User: A tryptophan on a helix of this DinI family protein sits beneath two loops of a nanobody. How do substitutions around this site fare?

Target: MKIELAIDRMKKLPDGAIPELESELLKRLSKQFDNCQLTIKRASNDGLSVFGGDKNEVEQILQETWESADEWFY

Starting nanobody: QVQLVESGGGLVQAGGSLRLSCAASGFNGRIIFTYWYRQAPGKEREWVAAISGRGRRTRYADSVKGRFTISRDNAKNTVYLQMNSLKPEDTAVYYCNVLERETPIHLPEYWGQGTQVTVSA

In silico complex, binder last:
Amino acid sequence: MKIELAIDRMKKLPDGAIPELESELLKRLSKQFDNCQLTIKRASNDGLSVFGGDKNEVEQILQETWESADEWFY
Amino acid sequence: QVQLVESGGGLVQAGGSLRLSCAASGFNGRIIFTYWYRQAPGKEREWVAAISGRGRRTRYADSVKGRFTISRDNAKNTVYLQMNSLKPEDTAVYYCNVLERETPIHLPEYWGQGTQVTVSA
């Protein structure tokens, strides 16, 4: 399964926010799916692409990851 | 209608303290992060501090560590920036910025209008 998450480059984010999100999201995805590849990039718009898997399942995990930022954001 | 209202700015002498507030209302989704930024005349807007949506995690720019404290009152949906040991270099317009999760992949960003902080020598 290959997952590409785009974050709008116009958003100002603190240093380290993307690596922290990447680590946590990949951890959660790997609990449900085998051989996950995750790429997070800055792009012109927010977006999600899922190849070789169910986009809705990935969206649910992404939503839960954002909503629990108090648990993984340093 | 989403609304962010900053308050608490003013004129203070160096070494003094101010407490800024950012009151948030009208959000339908979850607030993921709240930030304080500042912009001095002729400079780019710079990040100052961050707090997670329920207030359990905080982060600071090196220039303000040990002097500024970000906190959150969840009942009032208000984020604070306590600024101590103020220096003339802290003079800027301070902006509240909120990242909301509206859908799993759409995270709109909102800005307040800013509050002026002026630190005199």

Model: Structures and binding effects here are all predictions, not measurements. That tryptophan, target Trp66, meets CDR1 and CDR3, while CDR2 wraps target Asp70. Substitutions are in the nanobody, numbered sequentially rather than by an antibody scheme, and the residues they contact are the target's. Each design is compared with the baseline, the best so far.

User: Take R30K, I32T, R57E and L107F. Arg30 touches Glu67, Ile32 and Leu107 touch Trp66, and Arg57 bonds to the backbone around Asp70.

Model: This design ranks far worse, leaving the baseline unchanged. No reliable pose emerges. Glutamate beside acidic Asp70 may be repelled, but any of the substitutions could be responsible.

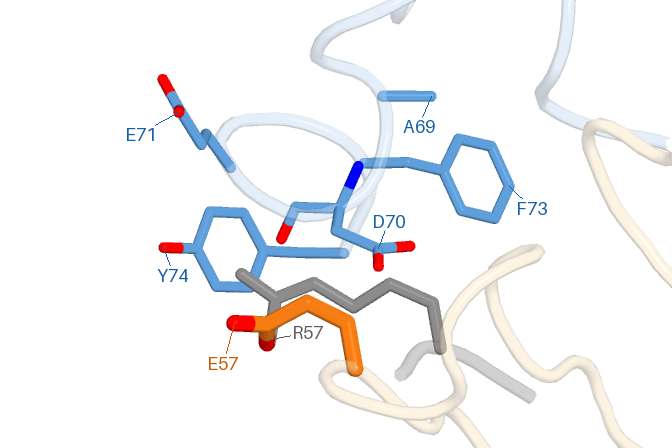
R57E near target Asp70, Glu71 and Phe73, with the old side chain gray, the new one orange and target residues blue. Each close-up shows one of several predicted models, with close polar atoms joined by dashes; the text goes by what most predictions agree on, which may be fewer bonds.

User: What about S52T, I105V and E109L? Ser52 hydrogen-bonds to Asp70, Ile105 touches Leu48, and Glu109 grazes Lys11 and its neighbors.

Model: The design is far superior by the score and becomes the baseline. In CDR2, Thr52 keeps the bond and adds Ala69 and Phe73. In CDR3, Val105 nestles against Asp46, Gly47, Leu48 and Glu59, and Leu109 meets Lys11. Closer packing probably outweighs some lost CDR2 hydrogen bonds.

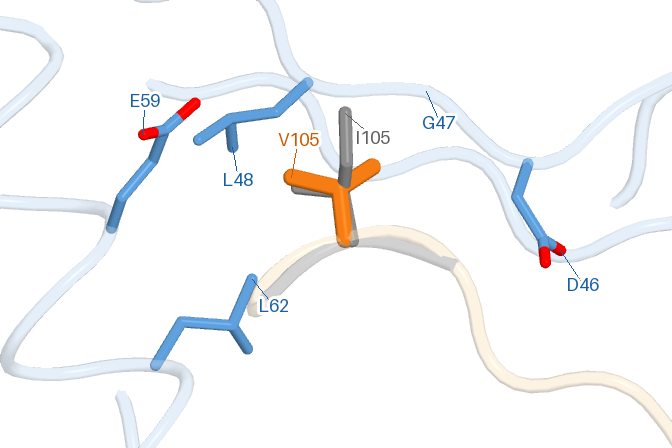
I105V beside target Asp46, Gly47, Leu48 and Glu59.

User: And R30P, R54K, R101L and P108A? Arg30 touches Glu67, Arg101 bonds to Gln63 and Glu67, Arg54 skims Asp70, and Pro108 skims Lys11.

Model: Together they are predicted to improve binding greatly, and all join the baseline. Pro30 retains Glu67, Lys54's backbone bonds to Asp70, and Ala108 makes no stable contact. Leu101 gives up a salt bridge but lies on Gln63 and Trp66, suggesting that this aromatic patch suits a nonpolar partner.

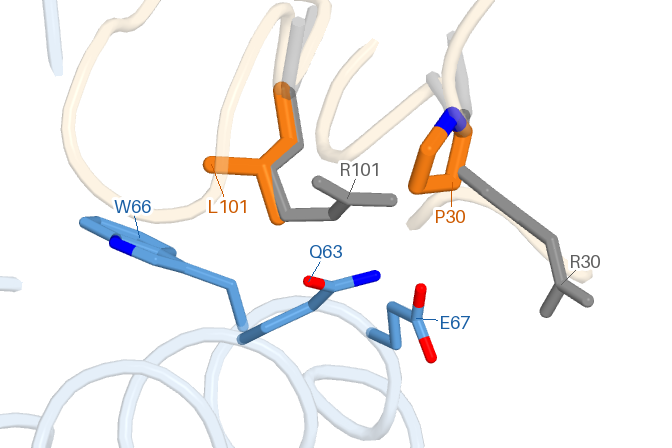
R101L and R30P near target Gln63, Trp66 and Glu67.

User: Suppose P30H, I32V, Y35L and H106K. Pro30 touches Glu67, Ile32 Trp66, and His106 Asp46. Tyr35, in CDR1, rests on Pro14 and bonds to Lys12's backbone.

Model: That ranks far worse. His30 gains a bond to Glu67's backbone and Val32 keeps Trp66, but Leu35 cannot hydrogen-bond to Lys12 and Lys106 hardly reaches Asp46. Either loss could matter.

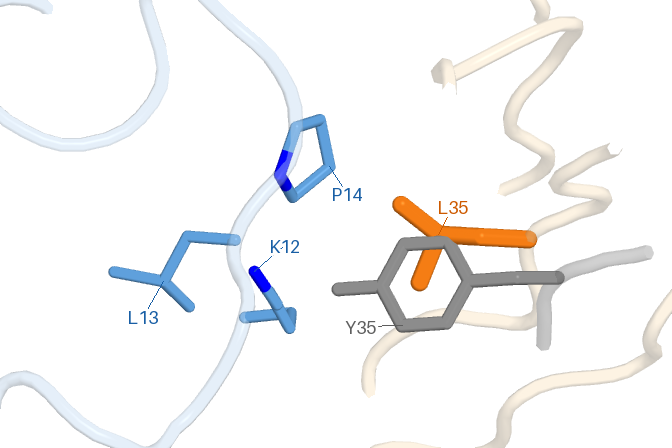
Y35L beside target Lys12 and Pro14.

User: How about Y35F, G53L, L101F and H106Y? Gly53 grazes Asp70, while Tyr35 meets Lys12 and Pro14, Leu101 Gln63 and Trp66, and His106 Asp46.

Model: The combination is computed to be strongly unfavorable. Phe101 and Tyr106 keep their partners, and Leu53's backbone bonds to Asp70. Phe35 lacks the hydroxyl for bonding to Lys12, a possible cause.

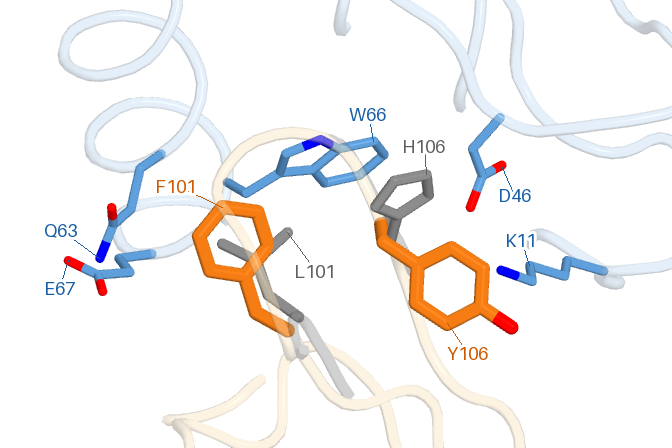
L101F and H106Y with target Asp46, Gln63 and Trp66.

User: Consider Y35T, R56E, R59K and L109N. Tyr35 and Leu109 meet Lys12, and Arg56 meets Asp70. Arg59 touches Phe73, bonds to Asp15's backbone and forms a salt bridge with Glu20.

Model: It is inferior by the score. Lys59 preserves the salt bridge, Glu56 keeps a backbone bond to Asp70, and Asn109 bonds to Lys12. Short Thr35 almost loses Pro14, which may explain the drop.

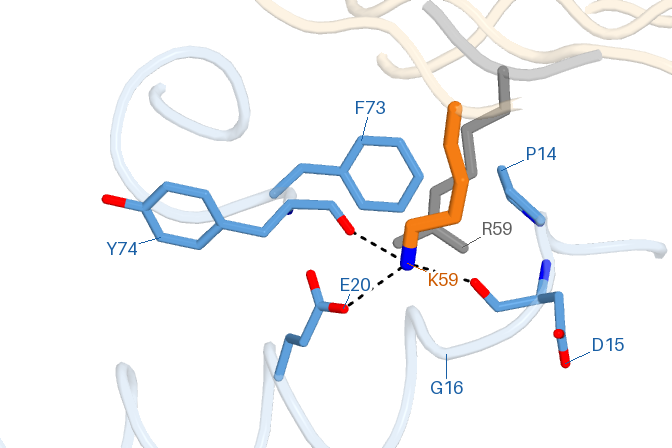
R59K with target Asp15, Glu20, Phe73 and Tyr74.

User: What of I32M, G55T and L107I? Ile32 and Leu107 touch Trp66. Gly55's backbone bonds to Asp70, and Leu107's to Lys11 and Asp46.

Model: These are predicted to impair binding severely. Met32 shifts to Glu67, Thr55 loses Asp70, and Ile107 loses the Asp46 bond. Branching near the backbone may distort both loops.

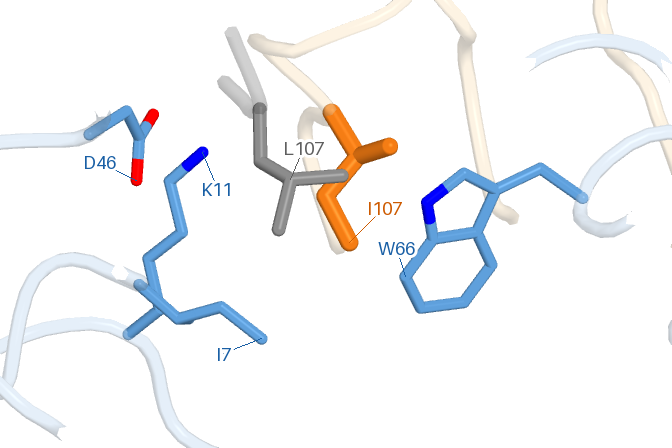
L107I among target Lys11, Asp46 and Trp66.

User: Take P30K, T52G, H106S and L109E. Pro30 touches Glu67, Thr52 Asp70 and Phe73, His106 Asp46, and Leu109 Lys11 and Lys12.

Model: The design ranks much worse. Lys30 and Ser106 keep their partners, but Gly52 nearly leaves Asp70, and Glu109 trades packing for a bond to Lys12's backbone. Lost side-chain contact is a plausible cost.

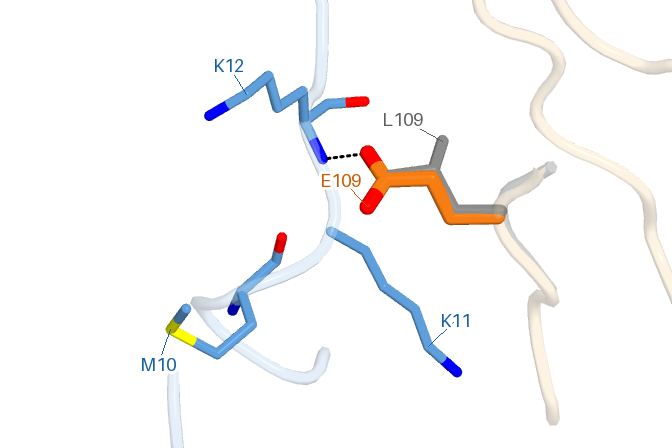
L109E beside target Lys11 and Lys12.

User: And N28K, P30I, T52S and L109E? Asn28 has no lasting contact, Pro30 meets Glu67, Thr52 Asp70 and Phe73, and Leu109 the lysine pair.

Model: By the score, this is far inferior. Lys28 stays free, Ile30 keeps Glu67, and Glu109 again loses its packing. Ser52 bonds to Asp70 but misses Phe73, hinting that threonine's methyl group helps.

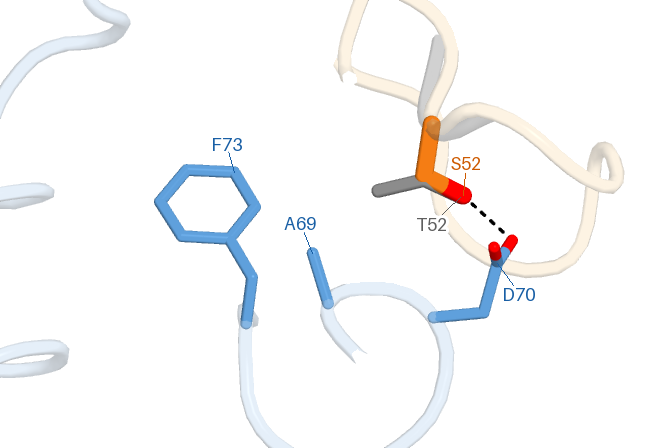
T52S near target Asp70 and Phe73.

User: What happens with I32V, R59Y and L99V? Ile32 touches Trp66, Arg59 pairs with Glu20, and Leu99 brushes Lys11 through Leu13.

Model: A large impairment of binding is predicted. Val32 keeps Trp66, Val99 loses contact, and Tyr59 touches only Tyr74. Val105 also loses much of its packing, so the cause may extend beyond the missing salt bridge.

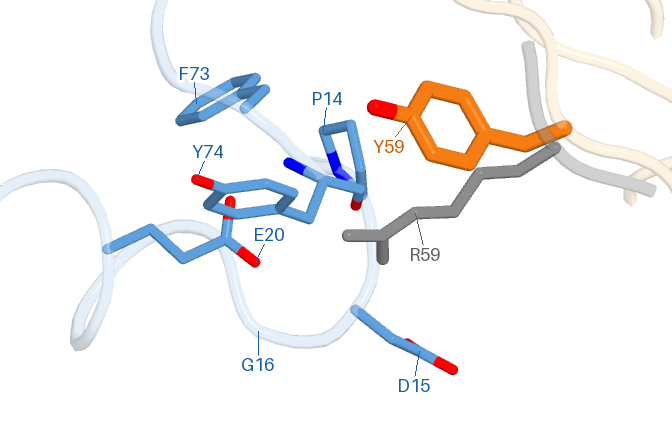
R59Y near target Glu20 and Tyr74.

User: How do P30A, K54F and R59A fare? Pro30 meets Glu67, Lys54 Asp70, and Arg59 Asp15, Glu20 and Phe73.

Model: They rank worse. Ala30 and Phe54 preserve their contacts, whereas Ala59 makes none. Losing a long cation beside acidic residues is the likeliest reason.

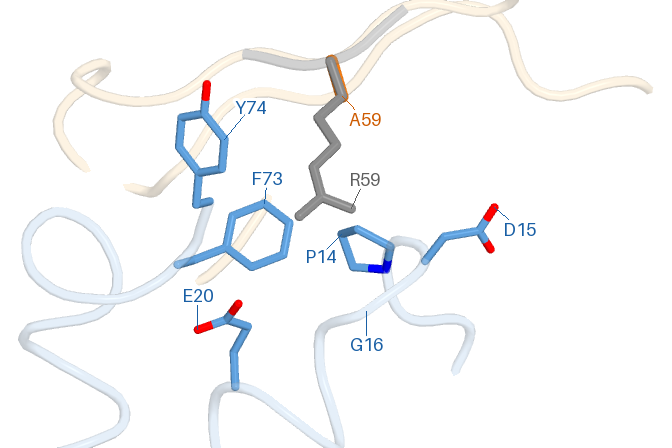
R59A near target Asp15, Glu20 and Phe73.

User: Suppose T52G, K54S, H106S and L109E. Thr52 and Lys54 bond to Asp70, His106 touches Asp46, and Leu109 lies on Lys11 and Lys12.

Model: This is computed to be highly unfavorable. Both serines add hydrogen bonds, yet Gly52 and Glu109 scarcely reach the target, and nanobody Arg56 releases Asp70. The new bonds apparently cannot compensate.

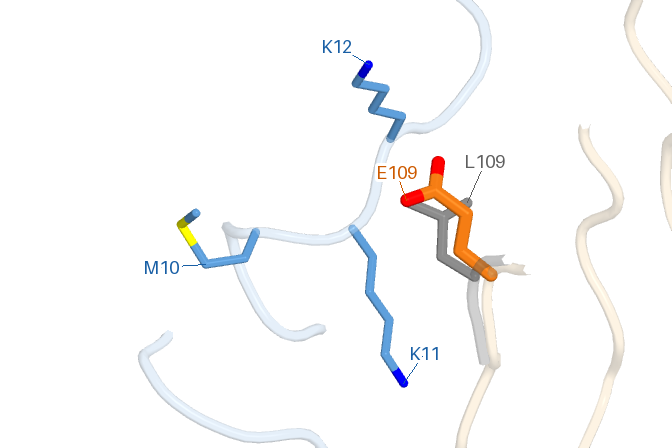
L109E near target Met10, Lys11 and Lys12.

User: What about I31V, E102L, P104A and L109E? Ile31 and Glu102 have no stable contacts, Pro104 touches Glu59 and Gln63, and Leu109 the lysines.

Model: The result ranks far worse. Val31 and Leu102 remain free, while Ala104 and Glu109 keep their partners and add hydrogen bonds. Those contacts don't explain it, though nearby CDR3 residues lose some packing.

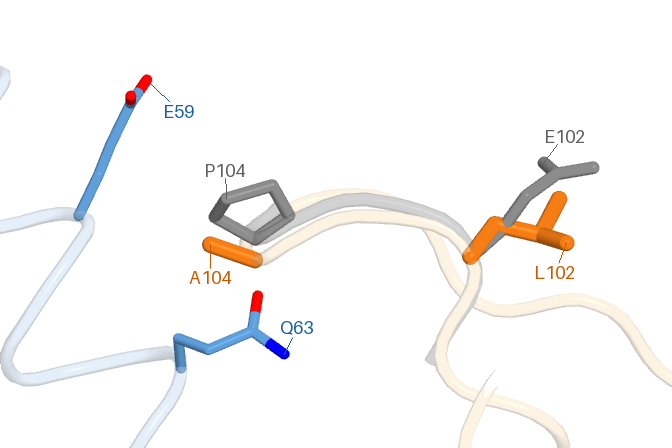
P104A and E102L near target Glu59 and Gln63.

User: And R59S, P104N and L109W? Arg59 pairs with Glu20, Pro104 rests on Glu59 and Gln63, and Leu109 on Lys11 and Lys12.

Model: It is greatly inferior by the score. Ser59 loses contact, and Trp109 swaps Lys12 for Met10. Asn104 keeps its partners, but neighboring Val105 loses most of its own, so proline may help shape CDR3.

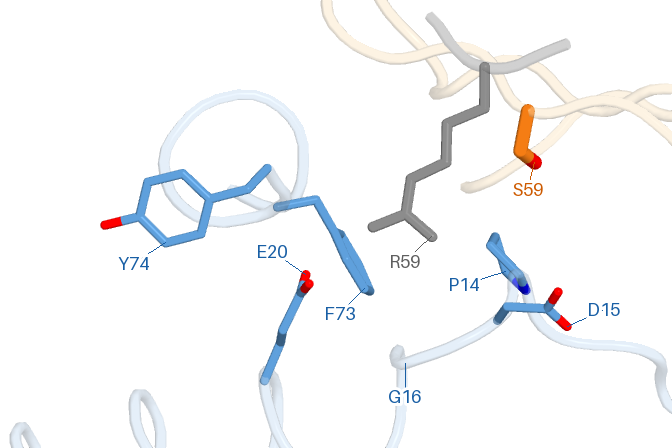
R59S near target Asp15, Glu20 and Phe73.

User: Consider P30F, F33W, Y35N and R59S. Pro30 touches Glu67, Phe33 Leu13, Pro14 and Phe73, Tyr35 Lys12 and Pro14, and Arg59 Asp15, Glu20 and Phe73.

Model: The set is computed to be unfavorable. Phe30 keeps Glu67, and Trp33 spreads onto Ala17, Trp66 and Trp72. However, Asn35 and Ser59 lose their predecessors' polar bonds, possibly masking a benefit from the larger ring.

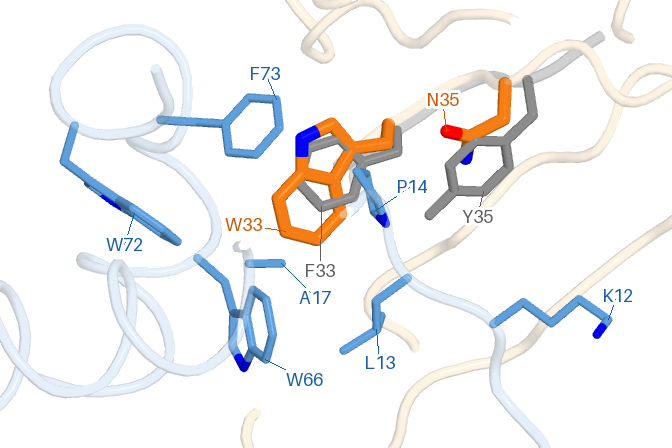
F33W and Y35N with target Pro14, Trp66, Trp72 and Phe73.

User: What of Y35F, R56H, L99P and P104T? Tyr35 bonds to Lys12, Arg56 to Asp70, Leu99 grazes Lys11, and Pro104 meets Glu59 and Gln63.

Model: They are predicted to impair binding sharply. His56 keeps Asp70, but Phe35 loses its bond, Pro99 its contact, and Thr104 Gln63. Moving a proline may reshape CDR3.

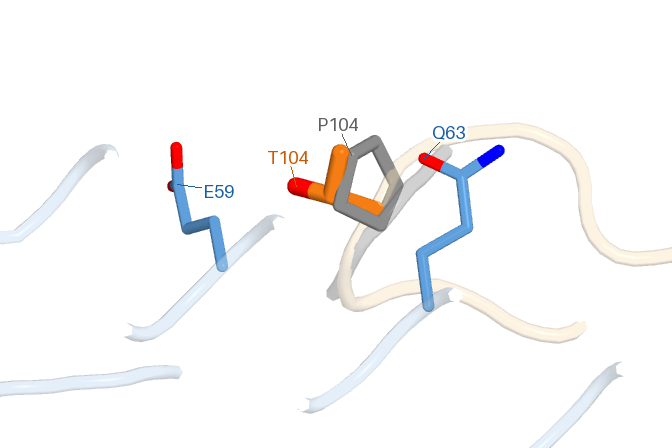
P104T beside target Glu59 and Gln63.

User: Take Y35F, P104Y and L107K. Tyr35 bonds to Lys12, Pro104 meets Glu59 and Gln63, and Leu107 sits between Lys11 and Trp66.

Model: This ranks much worse, although Tyr104 bonds to Gln63 and Lys107 forms a salt bridge with Asp46. Phe35's missing hydroxyl, or a charge against Trp66, may outweigh those gains.

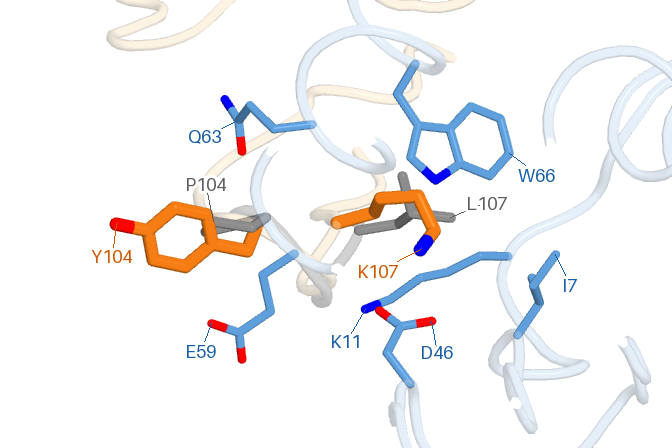
L107K and P104Y with target Asp46, Gln63 and Trp66.

User: And Y35F, R56L, L101F and L109I? Tyr35 bonds to Lys12, Arg56 to Asp70, Leu101 touches Gln63 and Trp66, and Leu109 both lysines.

Model: The score places it as far inferior. Leu56 and Phe101 keep their contacts, but Phe35 and Ile109 both let go of Lys12, and nanobody Phe33 leaves Leu13 and Pro14. A looser hold on that target loop is a likely cause.

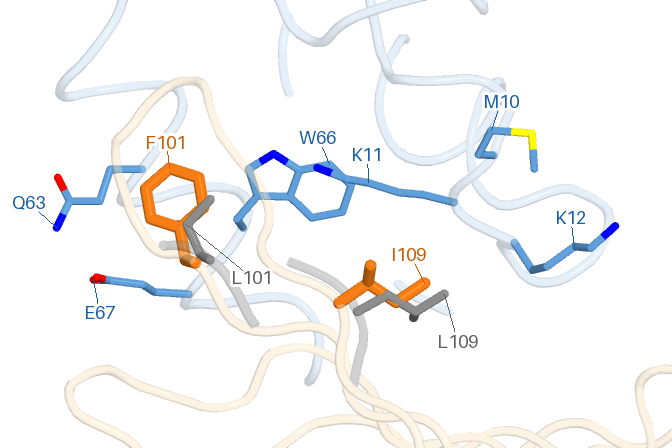
L101F and L109I with target Lys11, Lys12, Gln63 and Trp66.

User: Which design is best overall?

Model: The one carrying R30P, S52T, R54K, R101L, I105V, P108A and E109L. It ranks far better than the start, with a confidently modeled interface.

Its sequence: QVQLVESGGGLVQAGGSLRLSCAASGFNGPIIFTYWYRQAPGKEREWVAAITGKGRRTRYADSVKGRFTISRDNAKNTVYLQMNSLKPEDTAVYYCNVLELETPVHLALYWGQGTQVTVSA

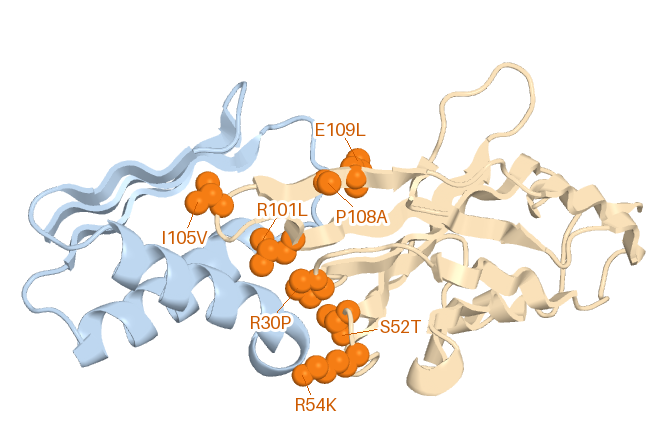
The final complex, target pale blue and nanobody pale orange, with side chains that differ from the start as orange spheres.

User: So what does this target want?

Model: The predictions favor aliphatic side chains on target Trp66, supplied by nanobody Ile32, Leu101 and Leu107, with Pro104 and compact Val105 alongside. The target loop from Lys11 to Pro14 suits aromatic Phe33, Tyr35 with its hydroxyl, and nonpolar Leu109. Target Asp70 suits Thr52's hydroxyl and CDR2 backbone bonds around Gly55, while Glu20 suits a long cation at nanobody position 59.

They disfavor designs that replace Tyr35 or Pro104, shrink Thr52, put glutamate at 109, or gain polar bonds at the expense of packing. Since substitutions always come in groups, each single-position preference remains an inference.